# Reading an antibody interface on a bacterial BP74-type domain

The surface in question is a ridge with mixed chemistry: nonpolar and acidic residues alternate along it, and aromatic side chains stand nearby. It belongs to a BP74 N-terminal domain-containing protein from Bacteria, and the binder covering it is an antibody Fv made of a VH and a VL domain. Structures and outcomes here are all computed, and none has been measured in a laboratory.

Target sequence: MHRPNAPAFFAMTDTDGQPRFIIRIDRVETIEHARNILAGTEKQRIHVRGTIVKRPADYNPGWRYHLHPDSIEFFELSMEVCDAAIQYVEDHLEEVGGSTLPGCYWCPWSSRLVAEVTDEIET

Starting binder: VH: QVQLVQSGAEVKKPGSSVKVSCKASGGIFSIYGLSWVRQAPGQGLEWMGGISIELDLTNYAQKFQGRVTITADESSAYMELSSLRSEDTAVYYCATLDPDIDDPVRTYWGQGTLVTVSS VL: DIQMTQSPSTLSASVGDRVTITCRASQNVSSYFAWYQQKPGKAPNLLIYKVSTLYTGVPSRFSGSGSGTEFTLTISSLQPDDLATYYCQQRVALTTFGQGTKVEVK

Predicted complex (target, then binder):
């Protein structure tokens, strides 16, 4: 079953402006929220959180992990309990789900959506 | 305006436990990430762990794994440290260490709770 | 855990002096970096976040710089009110603080 506006793919980054990390969003309400972030009409819940899957995804090249598409949410207030930089997760991936990011839950503090890349991924 | 008010000073024997409370006033407590930071006399700051009430998620510094438990209710957070040693003598702070990347940034610290561990 | 090492441990300077404190991280912390000020008998206060952004109400004589593994806090003209201990903090994974730098006025 194909929905006209799903899936959608977005690039996010952290404070460095690199790296570029691609997320897939399947839920229409979450896709609309992401588009509102990029349009500048949503300014509060702008940070990405979700569950790490410790396997590569084809749409997220260069990384050994990705966010589970169904787990992706946006949040406003950062917190240290699940905060880690994109590159730090990559460098310590084998420790994720233990004492590092228990439950594989991740709420990167400085994450920002920078672009929708749906056309780039599907073409 | 949010204020974090901590429970009073405690004197404990080695091997016992201590539970320090931190009560928020003037705000919505459940949306904050809350951390516990301690400072031994003449020493630096040590992050012990934190909690997100919204996410029902806790995390602890490796040094304190197995000895620290952080919990919360609607208006208060609690830090319990077990198997106390003299080296655990310190001032214990609760804090919101969340300088949001957008203005205005908010950080709030409790007044600190002195825990003295002596025989 | 990421270790944060400050230098010097103690610094004595005169009012009006330019003061520089450094912090080195054991791993790249990118821009996930902050400075705190703690006056005697008080809880710490956030001074600078994201390396160089002053927290609300912090005097402009304070500045932060650096990236990656090396960071600097500068006080352009030391004032008596700046008598404090300064801590760096990383937030690239959980958090850790530096050991502190005590600033004394001669």
């Amino acid at each position: 079953m194909h929905r006209p506006n799903a899936p959608a793919f977005f690039a996010m980054t952290d404070t460095d402006g690199q790296p570029r990390f691609i997320i897939r969003i399947d839920r229409v309400e979450t896709i609309e929220h992401a588009r509102n972030i990029l349009a500048g009409t949503e300014k509060q819940r702008i940070h990405v959180r979700g569950t790490i899957v410790k396997r590569p995804a084809d749409y997220n090249p260069g990384w050994r992990y990705h966010l589970h598409p169904d787990s992706i949410e946006f949040f406003e207030l950062s917190m240290e309990v699940c905060d880690a930089a994109i590159q730090y997760v990559e460098d310590h991936l084998e420790e994720v789900g233990g004492s590092t990011l228990p439950g594989c839950y991740w709420c990167p503090w400085s994450s920002r959506l920078v672009a929708e890349v749906t056309d780039e991924i599907e073409t | 305006q949010v204020q974090l008010v901590q429970s009073g000073a405690e004197v404990k024997k080695p091997g016992s436990s201590v539970k320090v409370s931190c009560k928020a006033s003037g705000g919505i407590f459940s949306i904050y990430g809350l951390s516990w930071v301690r400072q031994a006399p003449g020493q630096g700051l040590e992050w012990m762990g934190g909690i997100s009430i919204e996410l029902d998620l806790t995390n602890y510094a490796q040094k304190f794994q197995g000895r620290v438990t952080i919990t919360a209710d609607e208006s208060s957070a609690y830090m319990e440290l077990s198997s106390l040693r003299s080296e655990d003598t310190a001032v214990y702070y609760c804090a919101t260490l969340d300088p949001d990347i957008d203005d205005p940034v908010r950080t709030y610290w409790g007044q600190g709770t002195l825990v003295t561990v002596s025989s | 855990d990421i270790q944060m090492t400050q230098s010097p441990s103690t610094l004595s300077a005169s009012v009006g002096d330019r003061v520089t404190i450094t912090c080195r991280a054991s791993q790249n912390v990118s821009s996930y970096f902050a400075w705190y000020q703690q006056k005697p008998g008080k809880a710490p206060n956030l001074l600078i976040y994201k390396v160089s952004t002053l927290y609300t109400g912090v005097p402009s004589r304070f500045s932060g710089s650096g990236s990656g593994t090396e960071f600097t806090l500068t006080i352009s003209s030391l004032q008596p009110d700046d008598l404090a201990t300064y801590y760096c903090q990383q937030r690239v994974a959980l958090t850790t603080f530096g050991q502190g730098t005590k600033v004394e006025v001669k």

Numbering runs sequentially along each chain. At the start, VH covers the target's Leu77 to Cys82, with Arg49, Tyr105 and Trp109 at its edges. VL covers Asp83 to Tyr88 and reaches the loop at Asp14 to Asp16. Each mutant below is built on the running best, which is at first the starting design.

## VL Leu94Pro

Leu94 in CDR-L3 only grazes the target's Glu80, Val81 and Asp83. What happens when a rigid proline replaces it?

Very little: the mutant is about level with the running best, which stays as it is. Pro94 rests against the target's Tyr88 instead. One modest nonpolar contact has probably been traded for another.

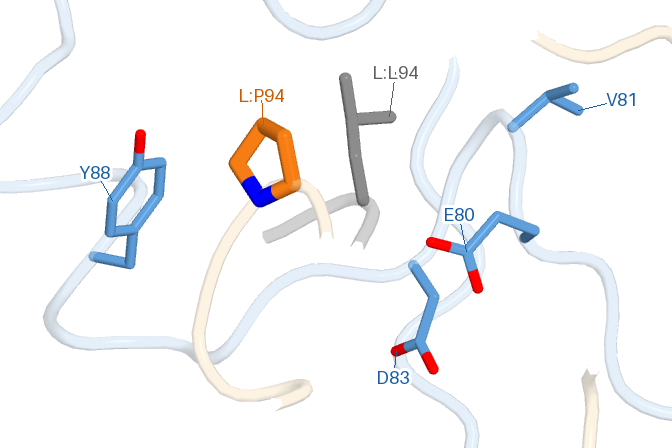
VL Leu94Pro near target residues Glu80, Val81, Asp83 and Tyr88, with the old side chain gray, the new one orange and the target blue. Only one of the repeated predictions is pictured each time, with dashes for its possible hydrogen bonds; only those that persist from model to model count as bonds in the text.

## VH Ser52Ile/VL Leu94Ile

Ser52 in CDR-H2 lightly touches the target's Met79 and Val81, while VL Leu94 keeps its loose contacts with Glu80, Val81 and Asp83. Could two isoleucines get more from this nonpolar stretch?

The mutant is inferior by the score, and the running best stands. Neither isoleucine is placed reliably by the model, so the contacts do not explain the loss or say which edit causes it.

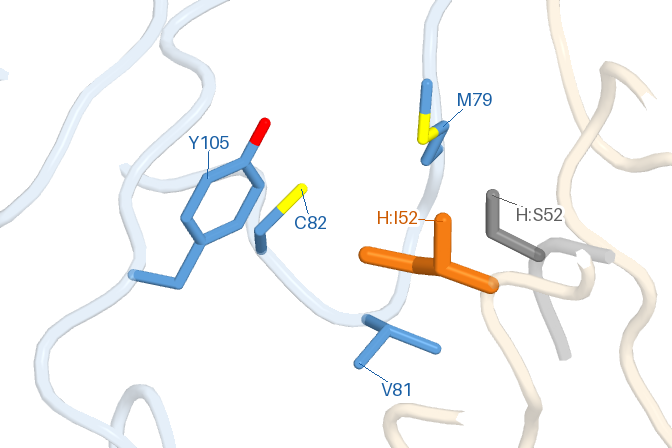
VH Ser52Ile near target residues Met79, Val81, Cys82 and Tyr105.

## VH Leu97Lys

Leu97 in CDR-H3 lies against the target's Glu80. Does a lysine do better here?

This mutant is a better predicted binder and becomes the running best, so Lys97 is carried forward. The lysine does not stay on Glu80 but lies along Met79, and the whole pose shifts. VH Trp47 now meets Glu80, Leu55 reaches Cys107 and Pro104 reaches Trp109, while the salt bridge from VH Glu54 to Arg49 is lost. The gain may owe more to this resettling than to the lysine's own contact.

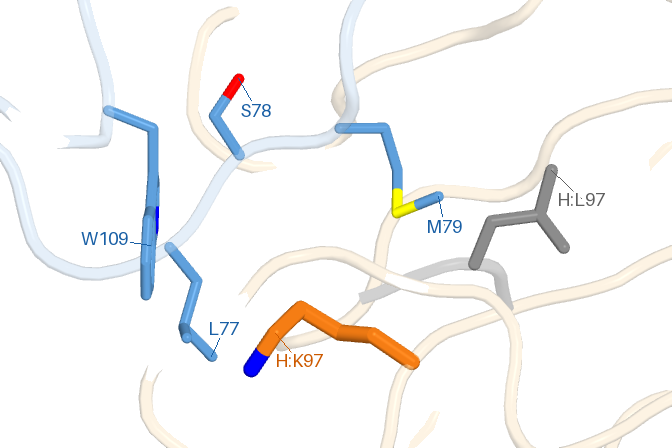
VH Leu97Lys near target residues Leu77, Ser78, Met79 and Trp109, with the old binder laid onto the new pose.

## VH Asn59Tyr/VL Tyr32Thr

Asn59 in CDR-H2 hydrogen-bonds through its side chain to the backbone of the target's Val81, and also touches Pro102. Tyr32 in CDR-L1 covers Ala85 and Ser110. Can a larger residue on VH make up for a smaller one on VL?

It does not seem to: the mutant is a poorer predicted binder and is set aside. Tyr59 still touches Val81 and Pro102 but loses the hydrogen bond, and Thr32 merely brushes Ser110. VL Arg91 also loses its hydrogen bond to Ser110. Threonine may be too small to cover this spot, though the two edits cannot be separated.

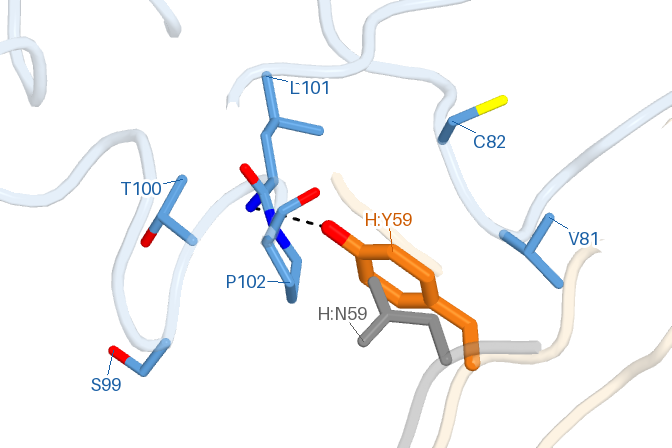
VH Asn59Tyr near target residues Val81, Cys82, Ser99, Thr100, Leu101 and Pro102.

## VH Leu57Glu/VL Tyr32Gln

Leu57 in CDR-H2 lies on the target's Cys82 and Tyr105, and VL Tyr32 again covers Ala85 and Ser110. Will the interface accept polar side chains at both places?

By the score this mutant is far inferior, and the running best is kept. The model finds no dependable position for either new side chain. Losing two nonpolar contact surfaces at once is a plausible cause, but each edit's share is unknown.

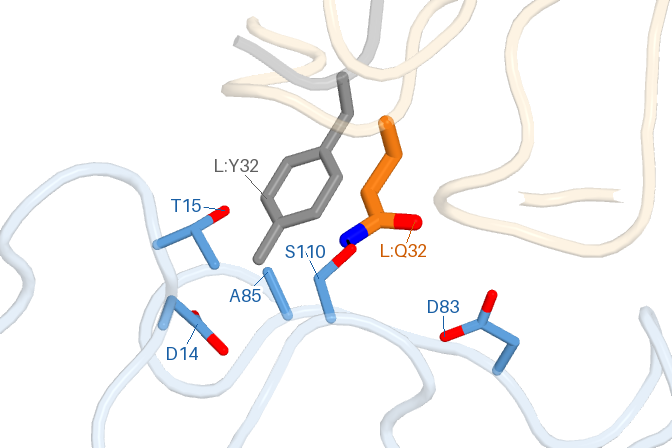
VL Tyr32Gln near target residues Asp14, Thr15, Asp83, Ala85 and Ser110.

## VL Tyr32Gly/VL Arg91Tyr

Tyr32 keeps its place on Ala85 and Ser110. Nearby in CDR-L3, Arg91 forms a salt bridge with the target's Asp83 and a hydrogen bond with Ser110. Can a tyrosine at 91 stand in for both?

The mutant is a much poorer predicted binder, so neither edit is kept. Gly32 has no lasting contact and Tyr91 only skims Asp83. VH Leu55 gains Met79 and Tyr105 but gives up Arg49 and Cys107. The likely cost is a lost charge pair plus lost bulk, in proportions this pair cannot reveal.

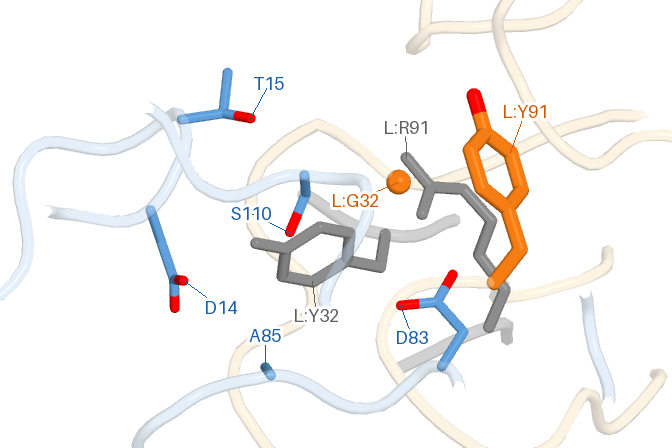
VL Tyr32Gly/VL Arg91Tyr near target residues Asp14, Thr15, Asp83, Ala85 and Ser110.

## VH Ile51Leu

Ile51 in CDR-H2 sits at the margin of Met79 and Val81, touching both lightly. Does the shape of its side chain matter?

Apparently not much: the mutant scores about the same, and Ile51 stays. Leu51 makes the same light contacts, while VL Thr95 picks up Glu80. The two residues are alike in size and polarity, which probably explains the tie.

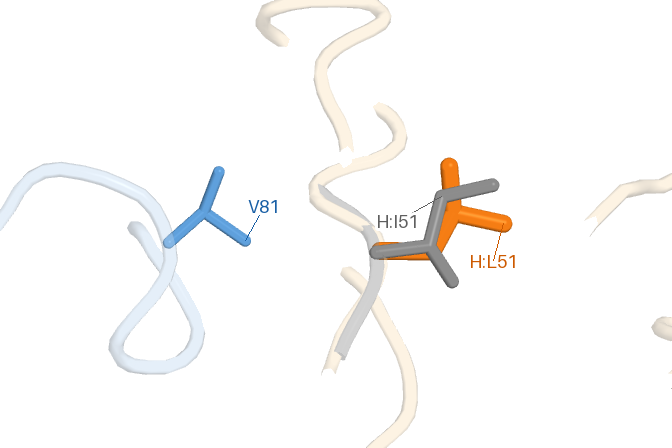
VH Ile51Leu near target residue Val81.

## VH Ser35Pro/VL Ser30Tyr

Ser35 in CDR-H1 has slight contact with the target's Met79 and Glu80, and Ser30 in CDR-L1 has slight contact with Thr15. What if both small polar residues give way to larger, less polar ones?

The mutant is superior by the score, and both edits join the running best. Pro35 sits firmly against Met79 and Glu80, and Tyr30 covers Gln87. VL Leu94 gains Val81 and VL Thr95 gains Glu80, while VH Asn59 lets go of Pro102. The added contact surface may help, but which edit matters remains open.

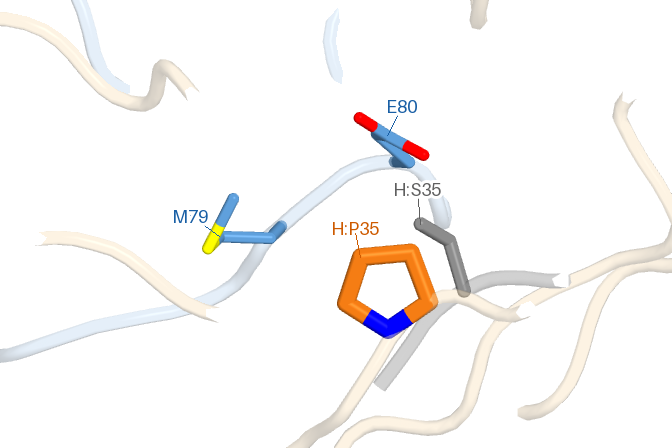
VH Ser35Pro near target residues Met79 and Glu80.

## VH Leu57Asp

In the new running best, VH Leu57 touches Val81 and Tyr105. Can it be exchanged, on its own, for a short acidic residue?

It can, at no clear gain or loss: the mutant ranks level, and Leu57 remains. Asp57 keeps Val81 and loses Tyr105, so that contact seems dispensable. The result also weakens the case for blaming position 57 in the earlier glutamate pair, although glutamate is longer.

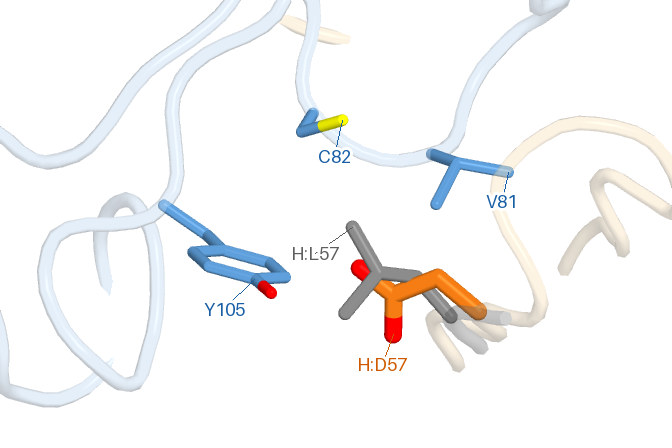
VH Leu57Asp near target residues Val81, Cys82 and Tyr105.

## VH Gly50Arg

Gly50, in CDR-H2, slightly touches the target's Glu80 and Val81. With an acidic residue so close, is arginine a natural partner?

The prediction says no: the mutant is far inferior by the score, and Gly50 is retained. Arg50 has no trustworthy placement. Its size is the likeliest problem, outweighing any attraction between opposite charges.

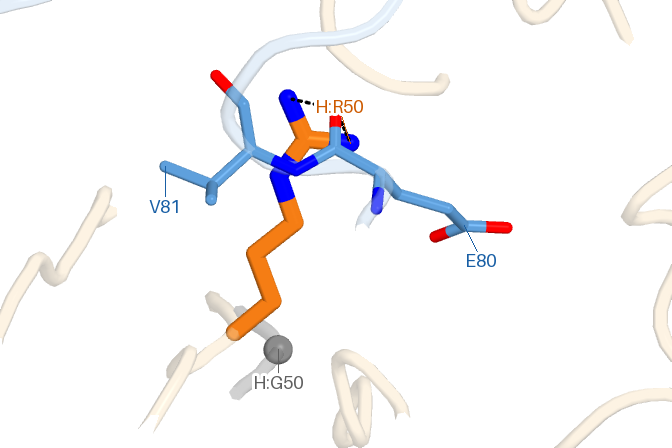
VH Gly50Arg near target residues Glu80 and Val81.

## VH Ile51Val

Ile51 now has only light contact with Val81. Does trimming it to valine cost anything?

No real difference appears, and the running best is unchanged. Val51 touches Val81 just as lightly, and VH Asn59 regains Pro102. A slightly smaller nonpolar side chain probably changes too little here to matter.

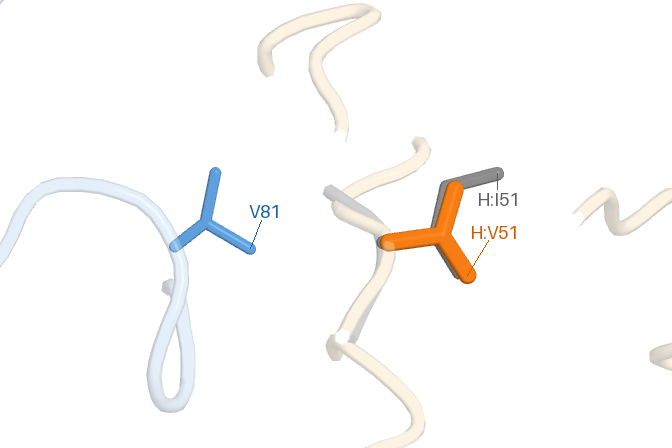
VH Ile51Val near target residue Val81.

## VH Gly50Leu/VH Leu57Asn

Gly50 still lies lightly by Glu80 and Val81, and Leu57 rests on Val81 and Tyr105. Would an uncharged side chain at 50 fit, with asparagine at 57?

This mutant is a far poorer predicted binder, and both edits are dropped. Neither new residue keeps hold of the target. VH Pro35 loses Met79, Glu54 loses Glu76 and Leu55 loses Cys107. Crowding by the leucine at 50 is a reasonable suspicion, but the pair does not isolate it.

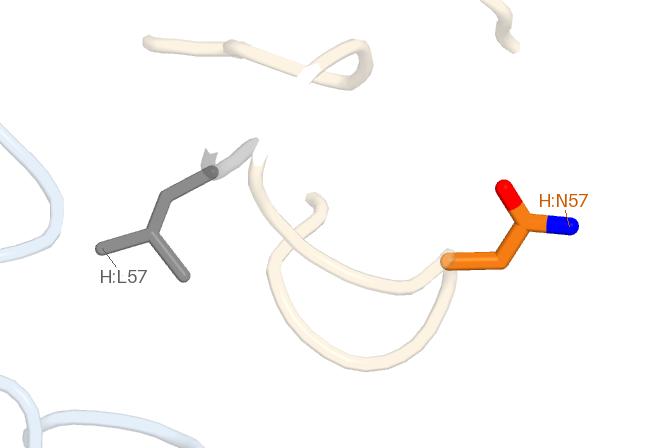
VH Leu57Asn with the old binder laid onto the new pose, where no target residue is close enough to be drawn.

## VH Lys97Leu

Lys97, carried forward earlier, now lies along Leu77 and Met79. Does the interface still need it, or would the original leucine serve?

Either will do, since the mutant is on a par with the running best, which keeps its lysine. Leu97 touches the same two residues. Both side chains offer a stretch of hydrocarbon, and that may be all this spot uses.

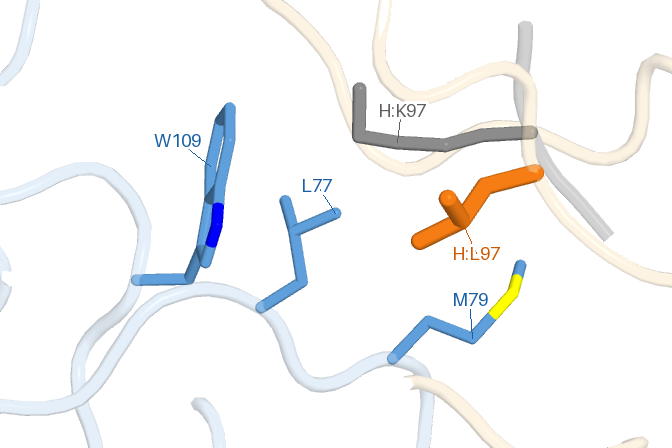
VH Lys97Leu near target residues Leu77, Met79 and Trp109.

## VL Tyr30Ala/VL Tyr32Met

Tyr30 covers Gln87, while Tyr32 touches Thr15, Ala85 and Ser110. Are two aromatic rings necessary in CDR-L1?

The mutant comes out even, and both tyrosines stay. Ala30 has only a faint contact with Thr15, but Met32 lies on Asp14 and Ala85. Methionine is long and nonpolar, so it may supply enough of the bulk that tyrosine gives.

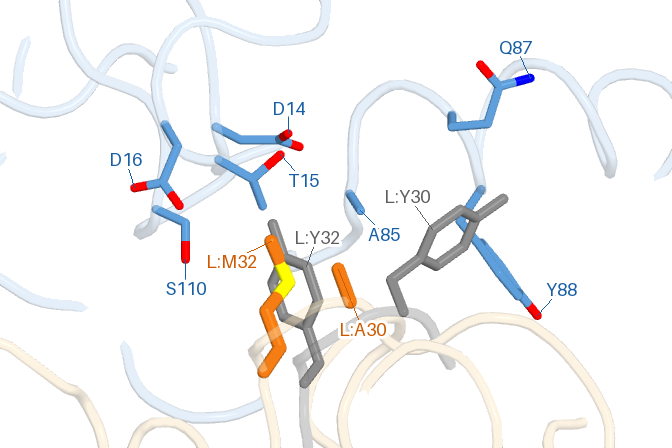
VL Tyr30Ala/VL Tyr32Met near target residues Asp14, Thr15, Asp16, Ala85, Gln87, Tyr88 and Ser110.

## VH Pro104Phe

Pro104 in CDR-H3 sits on the target's Trp109. Would an aromatic ring make a better partner for that tryptophan?

The mutant is inferior by the score, and Pro104 is kept. Yet Phe104 touches more of the target: Ser78, Met79, Glu80 and Trp109. The contacts therefore do not explain the loss; the larger ring may carry a cost in fit that they don't show.

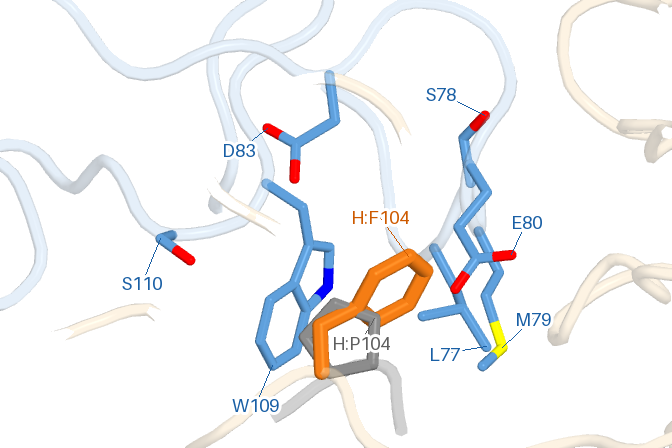
VH Pro104Phe near target residues Leu77, Ser78, Met79, Glu80, Asp83, Trp109 and Ser110.

## VH Ser52Asp/VH Thr107Ser

Ser52 lies against Val81, and Thr107 in CDR-H3 has no steady contact with the target. What can an acidic residue at 52 add?

The mutant is a better predicted binder, and both edits are adopted. Asp52 keeps Val81 and gains a hydrogen bond to Ser78. VH Glu54 leaves Phe75 and Glu76 to form salt bridges with Arg45 and Arg49, and Leu55 gains Tyr105. Ser107 still touches nothing steadily. The new polar and charged contacts plausibly help, though the edits were not tested apart.

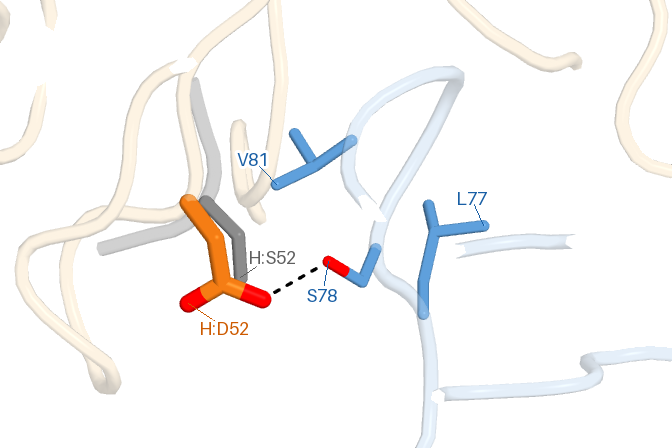
VH Ser52Asp near target residues Leu77, Ser78 and Val81.

## The design that results

The last running best is the overall best, and it ranks far above the start. It carries VH Ser35Pro, Ser52Asp, Leu97Lys and Thr107Ser, and VL Ser30Tyr.

Final binder: VH: QVQLVQSGAEVKKPGSSVKVSCKASGGIFSIYGLPWVRQAPGQGLEWMGGIDIELDLTNYAQKFQGRVTITADESSAYMELSSLRSEDTAVYYCATKDPDIDDPVRSYWGQGTLVTVSS VL: DIQMTQSPSTLSASVGDRVTITCRASQNVYSYFAWYQQKPGKAPNLLIYKVSTLYTGVPSRFSGSGSGTEFTLTISSLQPDDLATYYCQQRVALTTFGQGTKVEVK

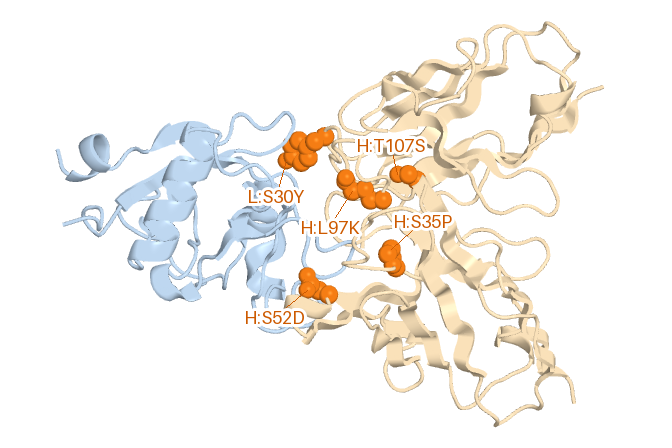
The whole final complex, with the target pale blue, the binder pale orange and the side chains that differ from the start as orange spheres.

## What this target wants from a binder

On the VL side, the predictions favor a large side chain with nonpolar surface at 32, beside Ala85. Tyrosine and methionine hold up, while threonine, glutamine and glycine appear only in losing pairs. They also favor keeping Arg91 opposite Asp83, though its one replacement came with another edit. Tyr30 looks helpful at most, since alanine appears in a pair that ties.

On the VH side, the clearest warning is to avoid bulk at Gly50: arginine fails alone and leucine fails in a pair. Position 51 accepts similar nonpolar residues, and 97 accepts leucine or lysine. Leucine is a safe choice at 57, where aspartate alone is tolerated. Pro104 is preferred to phenylalanine on Trp109. Asn59, with its hydrogen bond to the backbone of Val81, is worth keeping, although its only test was in a pair.

Pro35 and Asp52 each arrive in a winning pair, so their individual value is likely but unproven. The final model also places Glu54 against Arg45 and Arg49, which suggests an acidic side chain there, though no edit tests it. The broad lesson is to match charge where the target offers it, cover its nonpolar patches, and not assume that more contact means a better predicted binder.